Scientist: The target is bacterial restriction endonuclease fold toxin 9: MEIRWLIFYVIEPFKSGSILNYQIHKYIIRSKTYTKSSLKLGRQMHKQYMAHLHNPTKGRYKEYNEIPGIRPDFVDFNTGTIYELKPYNPRAIAQGKRQLKKYKRIFEQERGGKWKTVLHVY

The starting binder is a nanobody, numbered sequentially along its chain: QVQLQESGGGLVQAGGSLRLSCAVSGITSIINLMYWYRQAPGKQRELVAIIFGGGGTNYADSAKGRFTISRDNTKNTVYLQMDNLKPEDTAVYYCNAFVNKRDYWGQGTQVTVSS

Backbone model:
Amino acid sequence: MEIRWLIFYVIEPFKSGSILNYQIHKYIIRSKTYTKSSLKLGRQMHKQYMAHLHNPTKGRYKEYNEIPGIRPDFVDFNTGTIYELKPYNPRAIAQGKRQLKKYKRIFEQERGGKWKTVLHVY
Amino acid sequence: QVQLQESGGGLVQAGGSLRLSCAVSGITSIINLMYWYRQAPGKQRELVAIIFGGGGTNYADSAKGRFTISRDNTKNTVYLQMDNLKPEDTAVYYCNAFVNKRDYWGQGTQVTVSS
């Protein structure tokens, strides 16, 4: 009997001084129940997402809206990282990856440099 | 008032080196991004190098391997070390700082590389 494993992109918080940071890690773990897409749950989760990390004087921006046509869920200018939050299901994850690829291209065009992307799931 | 002041430009022979500095004053927040641009006569301003607040760097192809951008956060100063200079590096060099959603520009410093 074969054991089946799934790879999850999991948010792991860590502290750097007084700042809580997030990273995506790829894990081989037991299967997790998918999150059904819901506008109500989505709004609730996006409202709280990285809100405590928002600090423009330190280069961290929730719902960054300075580039017409896009609004990434969070941008950290210190690390050059663009963040997006999606419910944990295959369709939403695929959409999130496409959005982040677009955001990376636009940020590299608009601000220069090489930018990183992070997809978080709930 | 945020102000940027470049220094360190001048005349140098091909193969030589210069170190540009950009001091940022009037700032109460951390500088998010700092850039060096250059503009040769009759040409468009072009990006030379970028440094992120966390120290990551990127370079234009023309600068790669010859130029090094660095910053001193305690002095709010960014540097451009330019080595093995060529006549085609002749330009006015501008620093640019991105702070709290706004771009600020220095007035530029002339670099002239003679053959």
């Amino acid at each position: 009997m074969e054991i089946r494993w799934l790879i999850f992109y999991v948010i792991e918080p860590f502290k750097s001084g007084s700042i809580l940071n997030y990273q995506i890690h790829k894990y081989i773990i037991r299967s997790k129940t998918y999150t059904k897409s819901s506008l109500k749950l989505g709004r609730q989760m996006h409202k709280q997402y990285m809100a405590h990390l928002h600090n423009p004087t330190k280069g961290r921006y929730k719902e960054y809206n300075e580039i017409p046509g896009i609004r990434p869920d969070f941008v950290d200018f210190n690390t050059g990282t663009i963040y997006e939050l999606k419910p944990y299901n295959p369709r939403a994850i695929a959409q999130g990856k496409r959005q982040l690829k677009k955001y990376k291209r636009i940020f590299e065009q608009e601000r220069g440099g090489k930018w990183k992307t992070v997809l978080h799931v709930y | 008032q945020v102000q940027l002041q470049e220094s360190g430009g001048g005349l140098v022979q091909a193969g030589g080196s210069l170190r540009l500095s950009c001091a940022v004053s009037g700032i109460t927040s951390i500088i998010n991004l700092m850039y060096w641009y250059r503009q040769a006569p009759g040409k468009q301003r072009e990006l030379v190098a970028i440094i992120f607040g966390g120290g990551g760097t990127n370079y234009a192809d023309s600068a790669k391997g010859r130029f090094t951008i660095s910053r001193d956060n305690t002095k709010n100063t960014v540097y451009l070390q330019m080595d093995n200079l060529k006549p085609e590096d002749t330009a006015v060099y501008y620093c640019n700082a991105f702070v709290n959603k706004r771009d600020y520009w220095g007035q530029g410093t002339q670099v002239t590389v003679s053959s």

Everything said here about structures and binding is computed, not measured.

How would you classify the effect of N32Q+Y35Q+N58M on predicted affinity: enhancing, neutral or detrimental?

Colleague: Strongly detrimental, by prediction. In the starting binder, N32 rests on target F77, Y35 hydrogen-bonds to target R111, and N58 to the backbone of target K114. Methionine's side chain cannot offer such a bond, but the mutant has no reliable placement, and no single substitution can be blamed.

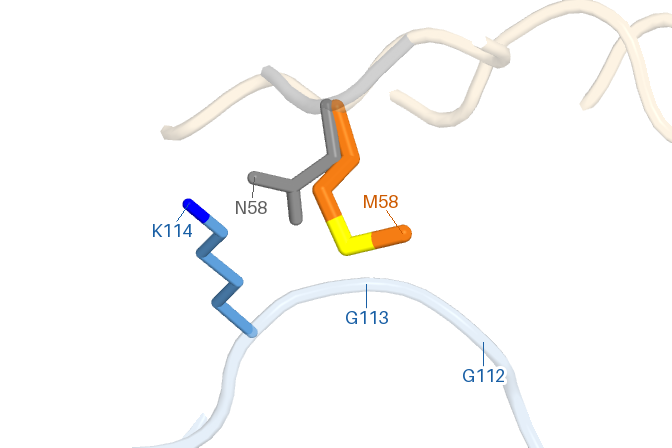
N58M overlaid on the starting pose near target G113 and K114, with the old side chain gray, the new orange and the target blue. Only one of the repeated predictions is pictured each time, with dashes for its possible hydrogen bonds; a bond that most other predictions lack is treated as absent in the text.

Scientist: Suppose I30S+G53S+K101G were introduced. What would happen to binding?

Colleague: It would be expected to weaken greatly, so the starting design remains our template. The side chains that lie against target K58 and form a salt bridge with target E66 are both removed, which may explain why no convincing complex emerges.

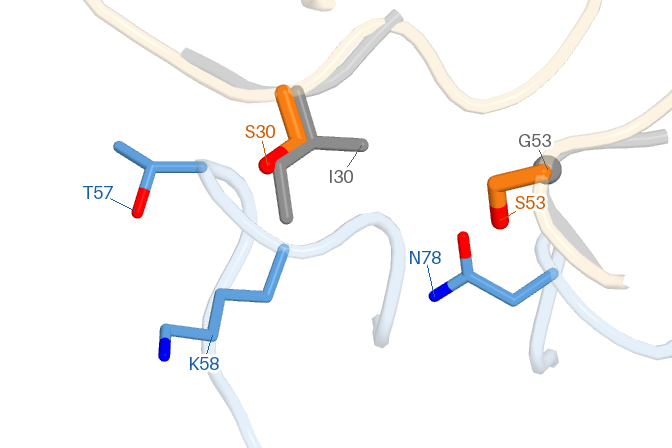
I30S+G53S overlaid on the starting pose near target T57, K58 and N78.

Scientist: Will the target be bound less tightly after I30H+N100Y?

Colleague: No, much more tightly, the prediction says. Binder H30 keeps isoleucine's contacts with target T57 and K58, and its polar ring allows a hydrogen bond to target N78. Where N100 only grazed target P56 and Y61, the larger tyrosine lies against both, and its backbone bonds to Y61. Binder G53 also gains a backbone hydrogen bond with target F77. Both substitutions enter the template.

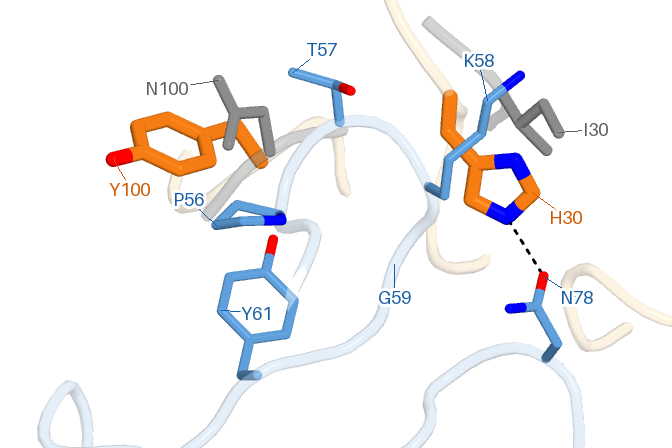
I30H+N100Y beside target P56, T57, K58, Y61 and N78.

Scientist: Is N32M+F52H enhancing, neutral or detrimental?

Colleague: It is predicted to be very detrimental, with no dependable binding pose. The template's N32 hydrogen-bonds to target Y61, and its F52 sits against target G80 and W115. Histidine may be too polar for that patch, though methionine could contribute too.

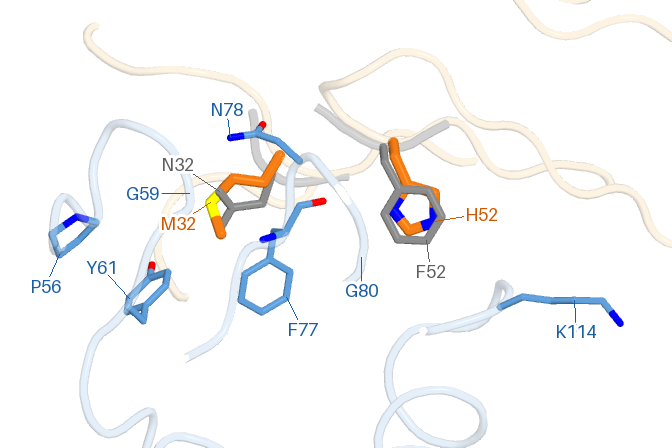
N32M+F52H with target Y61, F77 and G80.

Scientist: What would happen to binding with F52L+N58W+F98W?

Colleague: It is predicted to fall sharply. Besides changing binder F52, this puts bulky rings where N58 meets target G113 and K114, and where F98 meets target F77 and R111. Crowding is plausible, but the mutant's position is too uncertain to tell.

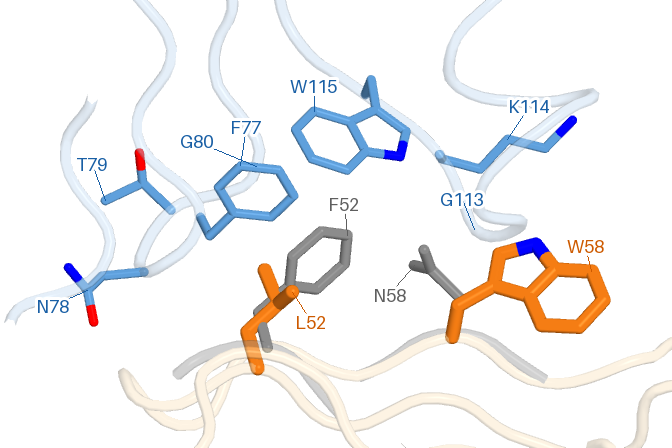
F52L+N58W superimposed on the template's pose near target G80, K114 and W115.

Scientist: Does H30P+K101E+D103S loosen the hold on the target?

Colleague: Yes, a far looser hold is expected, and the complex is poorly defined. Serine cannot keep binder D103's salt bridge to target R111, glutamate may repel target E66, and proline may disrupt the backbone bond to target T57.

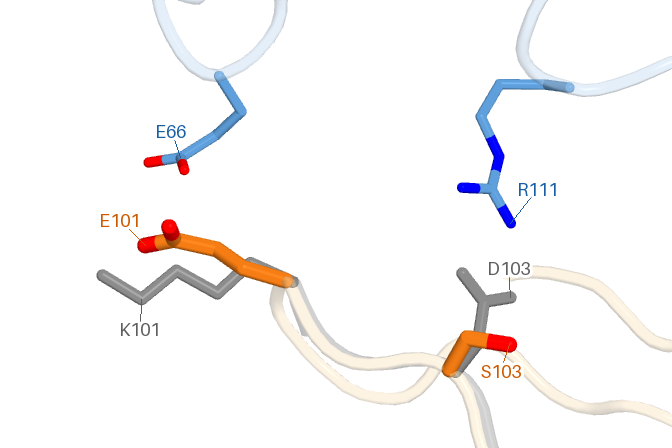
K101E+D103S superimposed on the template's pose near target E66 and R111.

Scientist: How would you classify L33I+G53R?

Colleague: As strongly detrimental in the prediction, despite new contacts. Like leucine, binder I33 touches target F77 and R111. R53 keeps glycine's backbone bond and reaches target T57, K58 and N78, while binder H30 loses its contacts with the latter two. Arginine may be displacing a useful neighbour, but its effect isn't isolated.

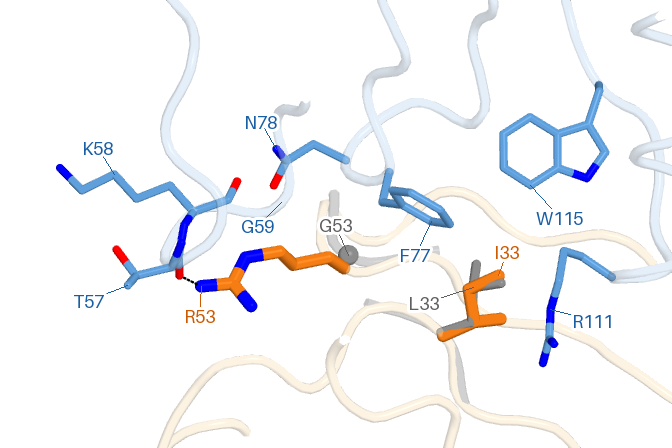
L33I+G53R among target T57, K58, F77, N78 and R111.

Scientist: Suppose the binder carried N32F+L33Y. How would it fare?

Colleague: It would be expected to bind far more weakly. Both original residues lie against target F77, and two aromatic rings may not fit there. Without a trustworthy pose, that remains a guess.

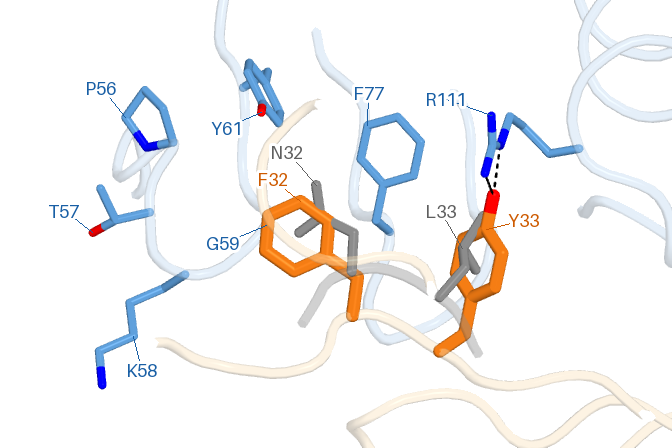
N32F+L33Y near target Y61, F77 and R111.

Scientist: Will binding be less tight after H30D+Y100N?

Colleague: Yes, less tight, as modelled. Binder D30 trades the hydrogen bond to target N78 for a salt bridge with target K58, while N100 scarcely reaches target P56 and Y61. Binder N32, L33 and G53 lose contacts too, and the new charge pair apparently doesn't compensate.

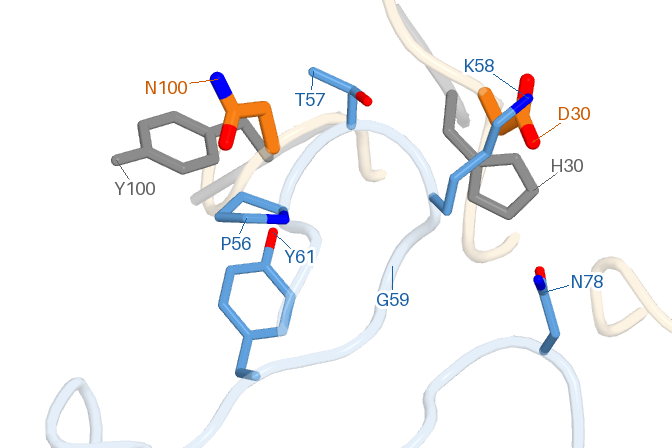
H30D+Y100N with target P56, K58, Y61 and N78.

Scientist: Would you call H30P+G54A enhancing, neutral or detrimental?

Colleague: Detrimental, by a wide predicted margin. Binder A54 keeps its backbone bond to target N78 and adds packing there and on T79. But P30, which has no backbone amide hydrogen, loses the bond to target T57, and binder G53 loses its bond to target F77. Those losses may outweigh the packing.

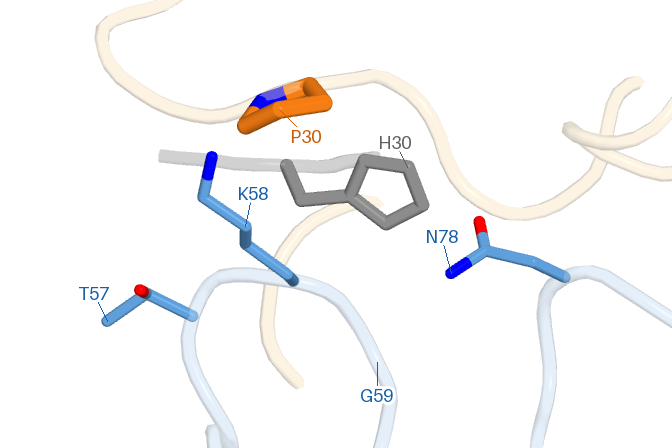
H30P beside target T57, K58 and N78.

Scientist: If F52S+F98D+K101H were introduced, what would follow?

Colleague: The predicted binding would be much weaker, with no clear arrangement on the target. Small polar residues replace the rings covering target G80, W115, F77 and R111, and the lysine beside target E66 changes too. Lost hydrophobic packing is a reasonable suspect.

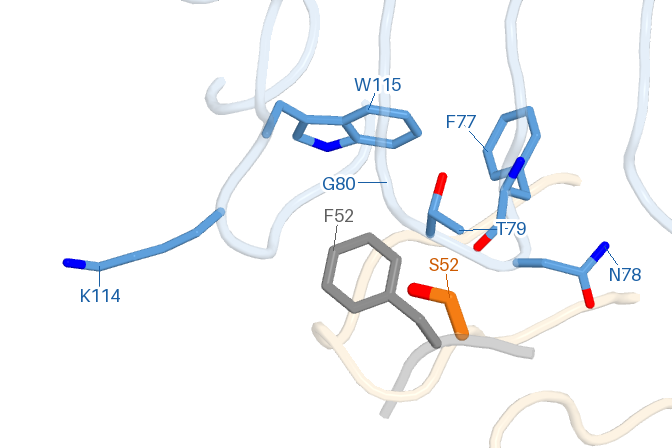
F52S near target G80 and W115.

Scientist: Is the target held less tightly after H30S+Y100N+K101P?

Colleague: No, more tightly, according to the prediction. Binder S30 gives up target K58 and N78, but keeps the backbone bond to T57 and adds another through its hydroxyl. N100 leaves target P56, contacts Y61 and hydrogen-bonds to Y64, while P101 rests on target E66 as lysine did. Y100N also appeared in a poorer mutant, so context seems to matter; perhaps proline shapes the loop. All three join the template.

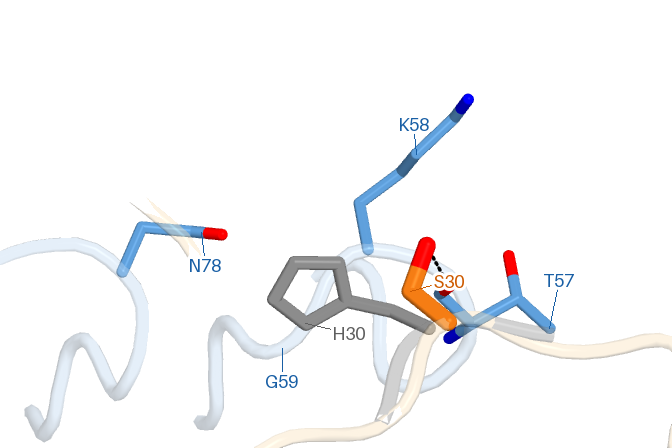
H30S beside target T57, K58 and N78.

Scientist: Which class does G55N+N58R fall into?

Colleague: Strongly detrimental, as computed. Binder position 55 loses its faint touch on target N78. R58 still bonds to the backbone of target K114 but no longer nestles against that residue, and binder I50 parts from target G113. Arginine's positive charge may be unwelcome beside a lysine.

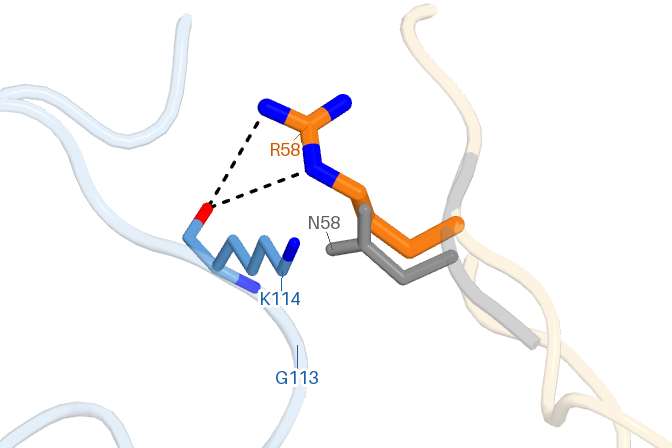
N58R with target G113 and K114.

Scientist: Suppose S29H+N32M were made. What happens to binding?

Colleague: It is predicted to weaken. Binder H29 touches target T57 as serine did, and M32 extends its contacts from target F77 to G59 and Y61. Binder N100 gains a hydrogen bond to target Y61, but G53 loses its backbone bond to target F77, which may matter more.

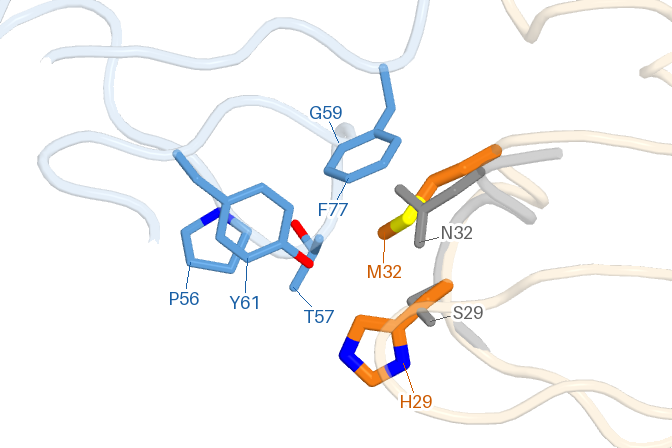
S29H+N32M near target T57, G59, Y61 and F77.

Scientist: Will I50L+G53N leave the target less tightly bound?

Colleague: Yes, that is the prediction. Binder L50 reaches target G112 as well as G113, while N53 hydrogen-bonds to target N78 and loses the backbone bond with F77. Glycine's flexibility may suit this close approach better.

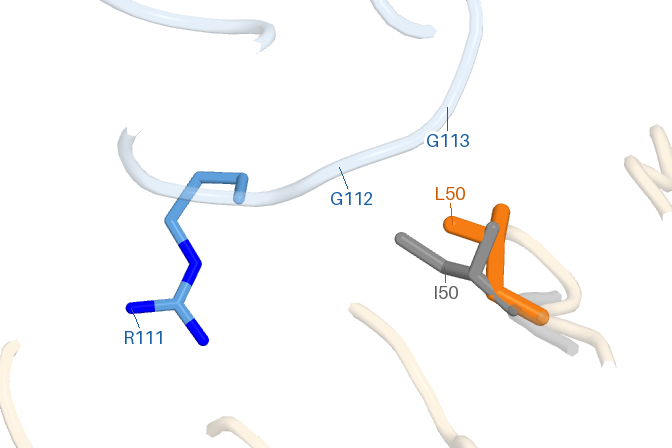
I50L beside target R111, G112 and G113.

Scientist: And S30P+P101G+D103S: enhancing, neutral or detrimental?

Colleague: Severely detrimental is the expectation, and no credible pose appears. The binder loses the hydroxyl that bonds to target T57, the ring against target E66 and the charge paired with target R111. Any of these could contribute.

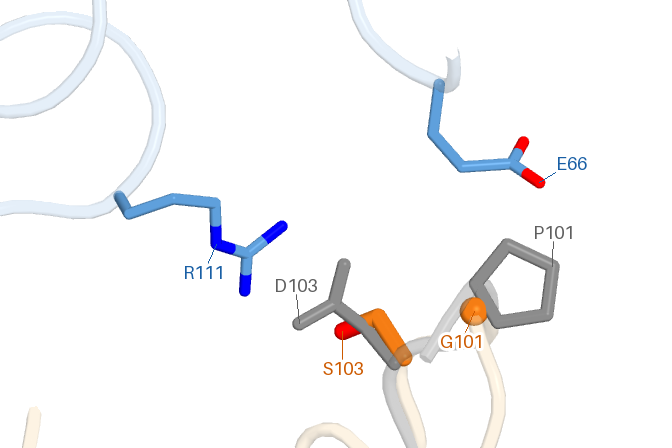
P101G+D103S overlaid on the template's pose near target E66 and R111.

Scientist: Which design is best overall?

Colleague: The template from H30S+Y100N+K101P, which differs from the start only by I30S+K101P. It has a confidently modelled interface and is predicted to bind far better than the starting nanobody. Its sequence is: QVQLQESGGGLVQAGGSLRLSCAVSGITSSINLMYWYRQAPGKQRELVAIIFGGGGTNYADSAKGRFTISRDNTKNTVYLQMDNLKPEDTAVYYCNAFVNPRDYWGQGTQVTVSS

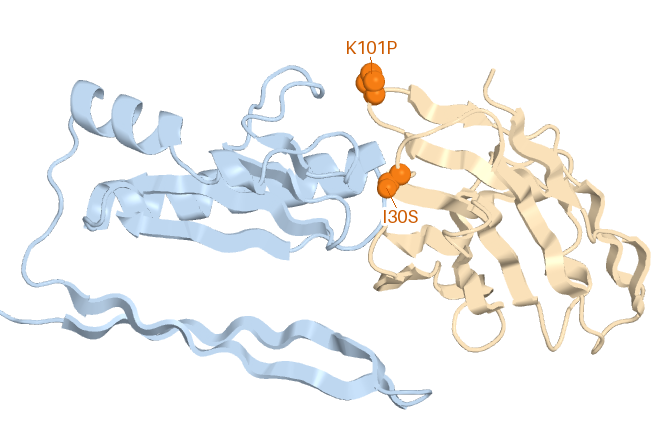
The final complex, with the target pale blue, the binder pale orange and the I30S+K101P side chains as orange spheres.

Scientist: What does this target want from a binder?

Colleague: The predictions favor backbone pairing with its loops: binder S30 with target T57, reinforced by the serine hydroxyl, and binder glycines 53 and 54 with target F77 and N78. They favor hydrophobic packing from binder L33 and F98 on target F77 and R111, from I50 on target G113, and from F52 on target G80 and W115.

Among polar contacts, they keep binder Y35 and the acidic D103 on target R111, and compact asparagines at 32 and 58, beside target F77 and K114. Binder N100 with P101 suits target Y61, Y64 and E66.

They disfavor mutants with proline at binder position 30, larger residues at 32, 53 or 58, replacements for either phenylalanine, or no charge at 103. Because the substitutions always come in groups, these individual preferences are inferences. Extra contacts alone aren't enough: the favored designs add them while keeping the backbone hydrogen bonds intact.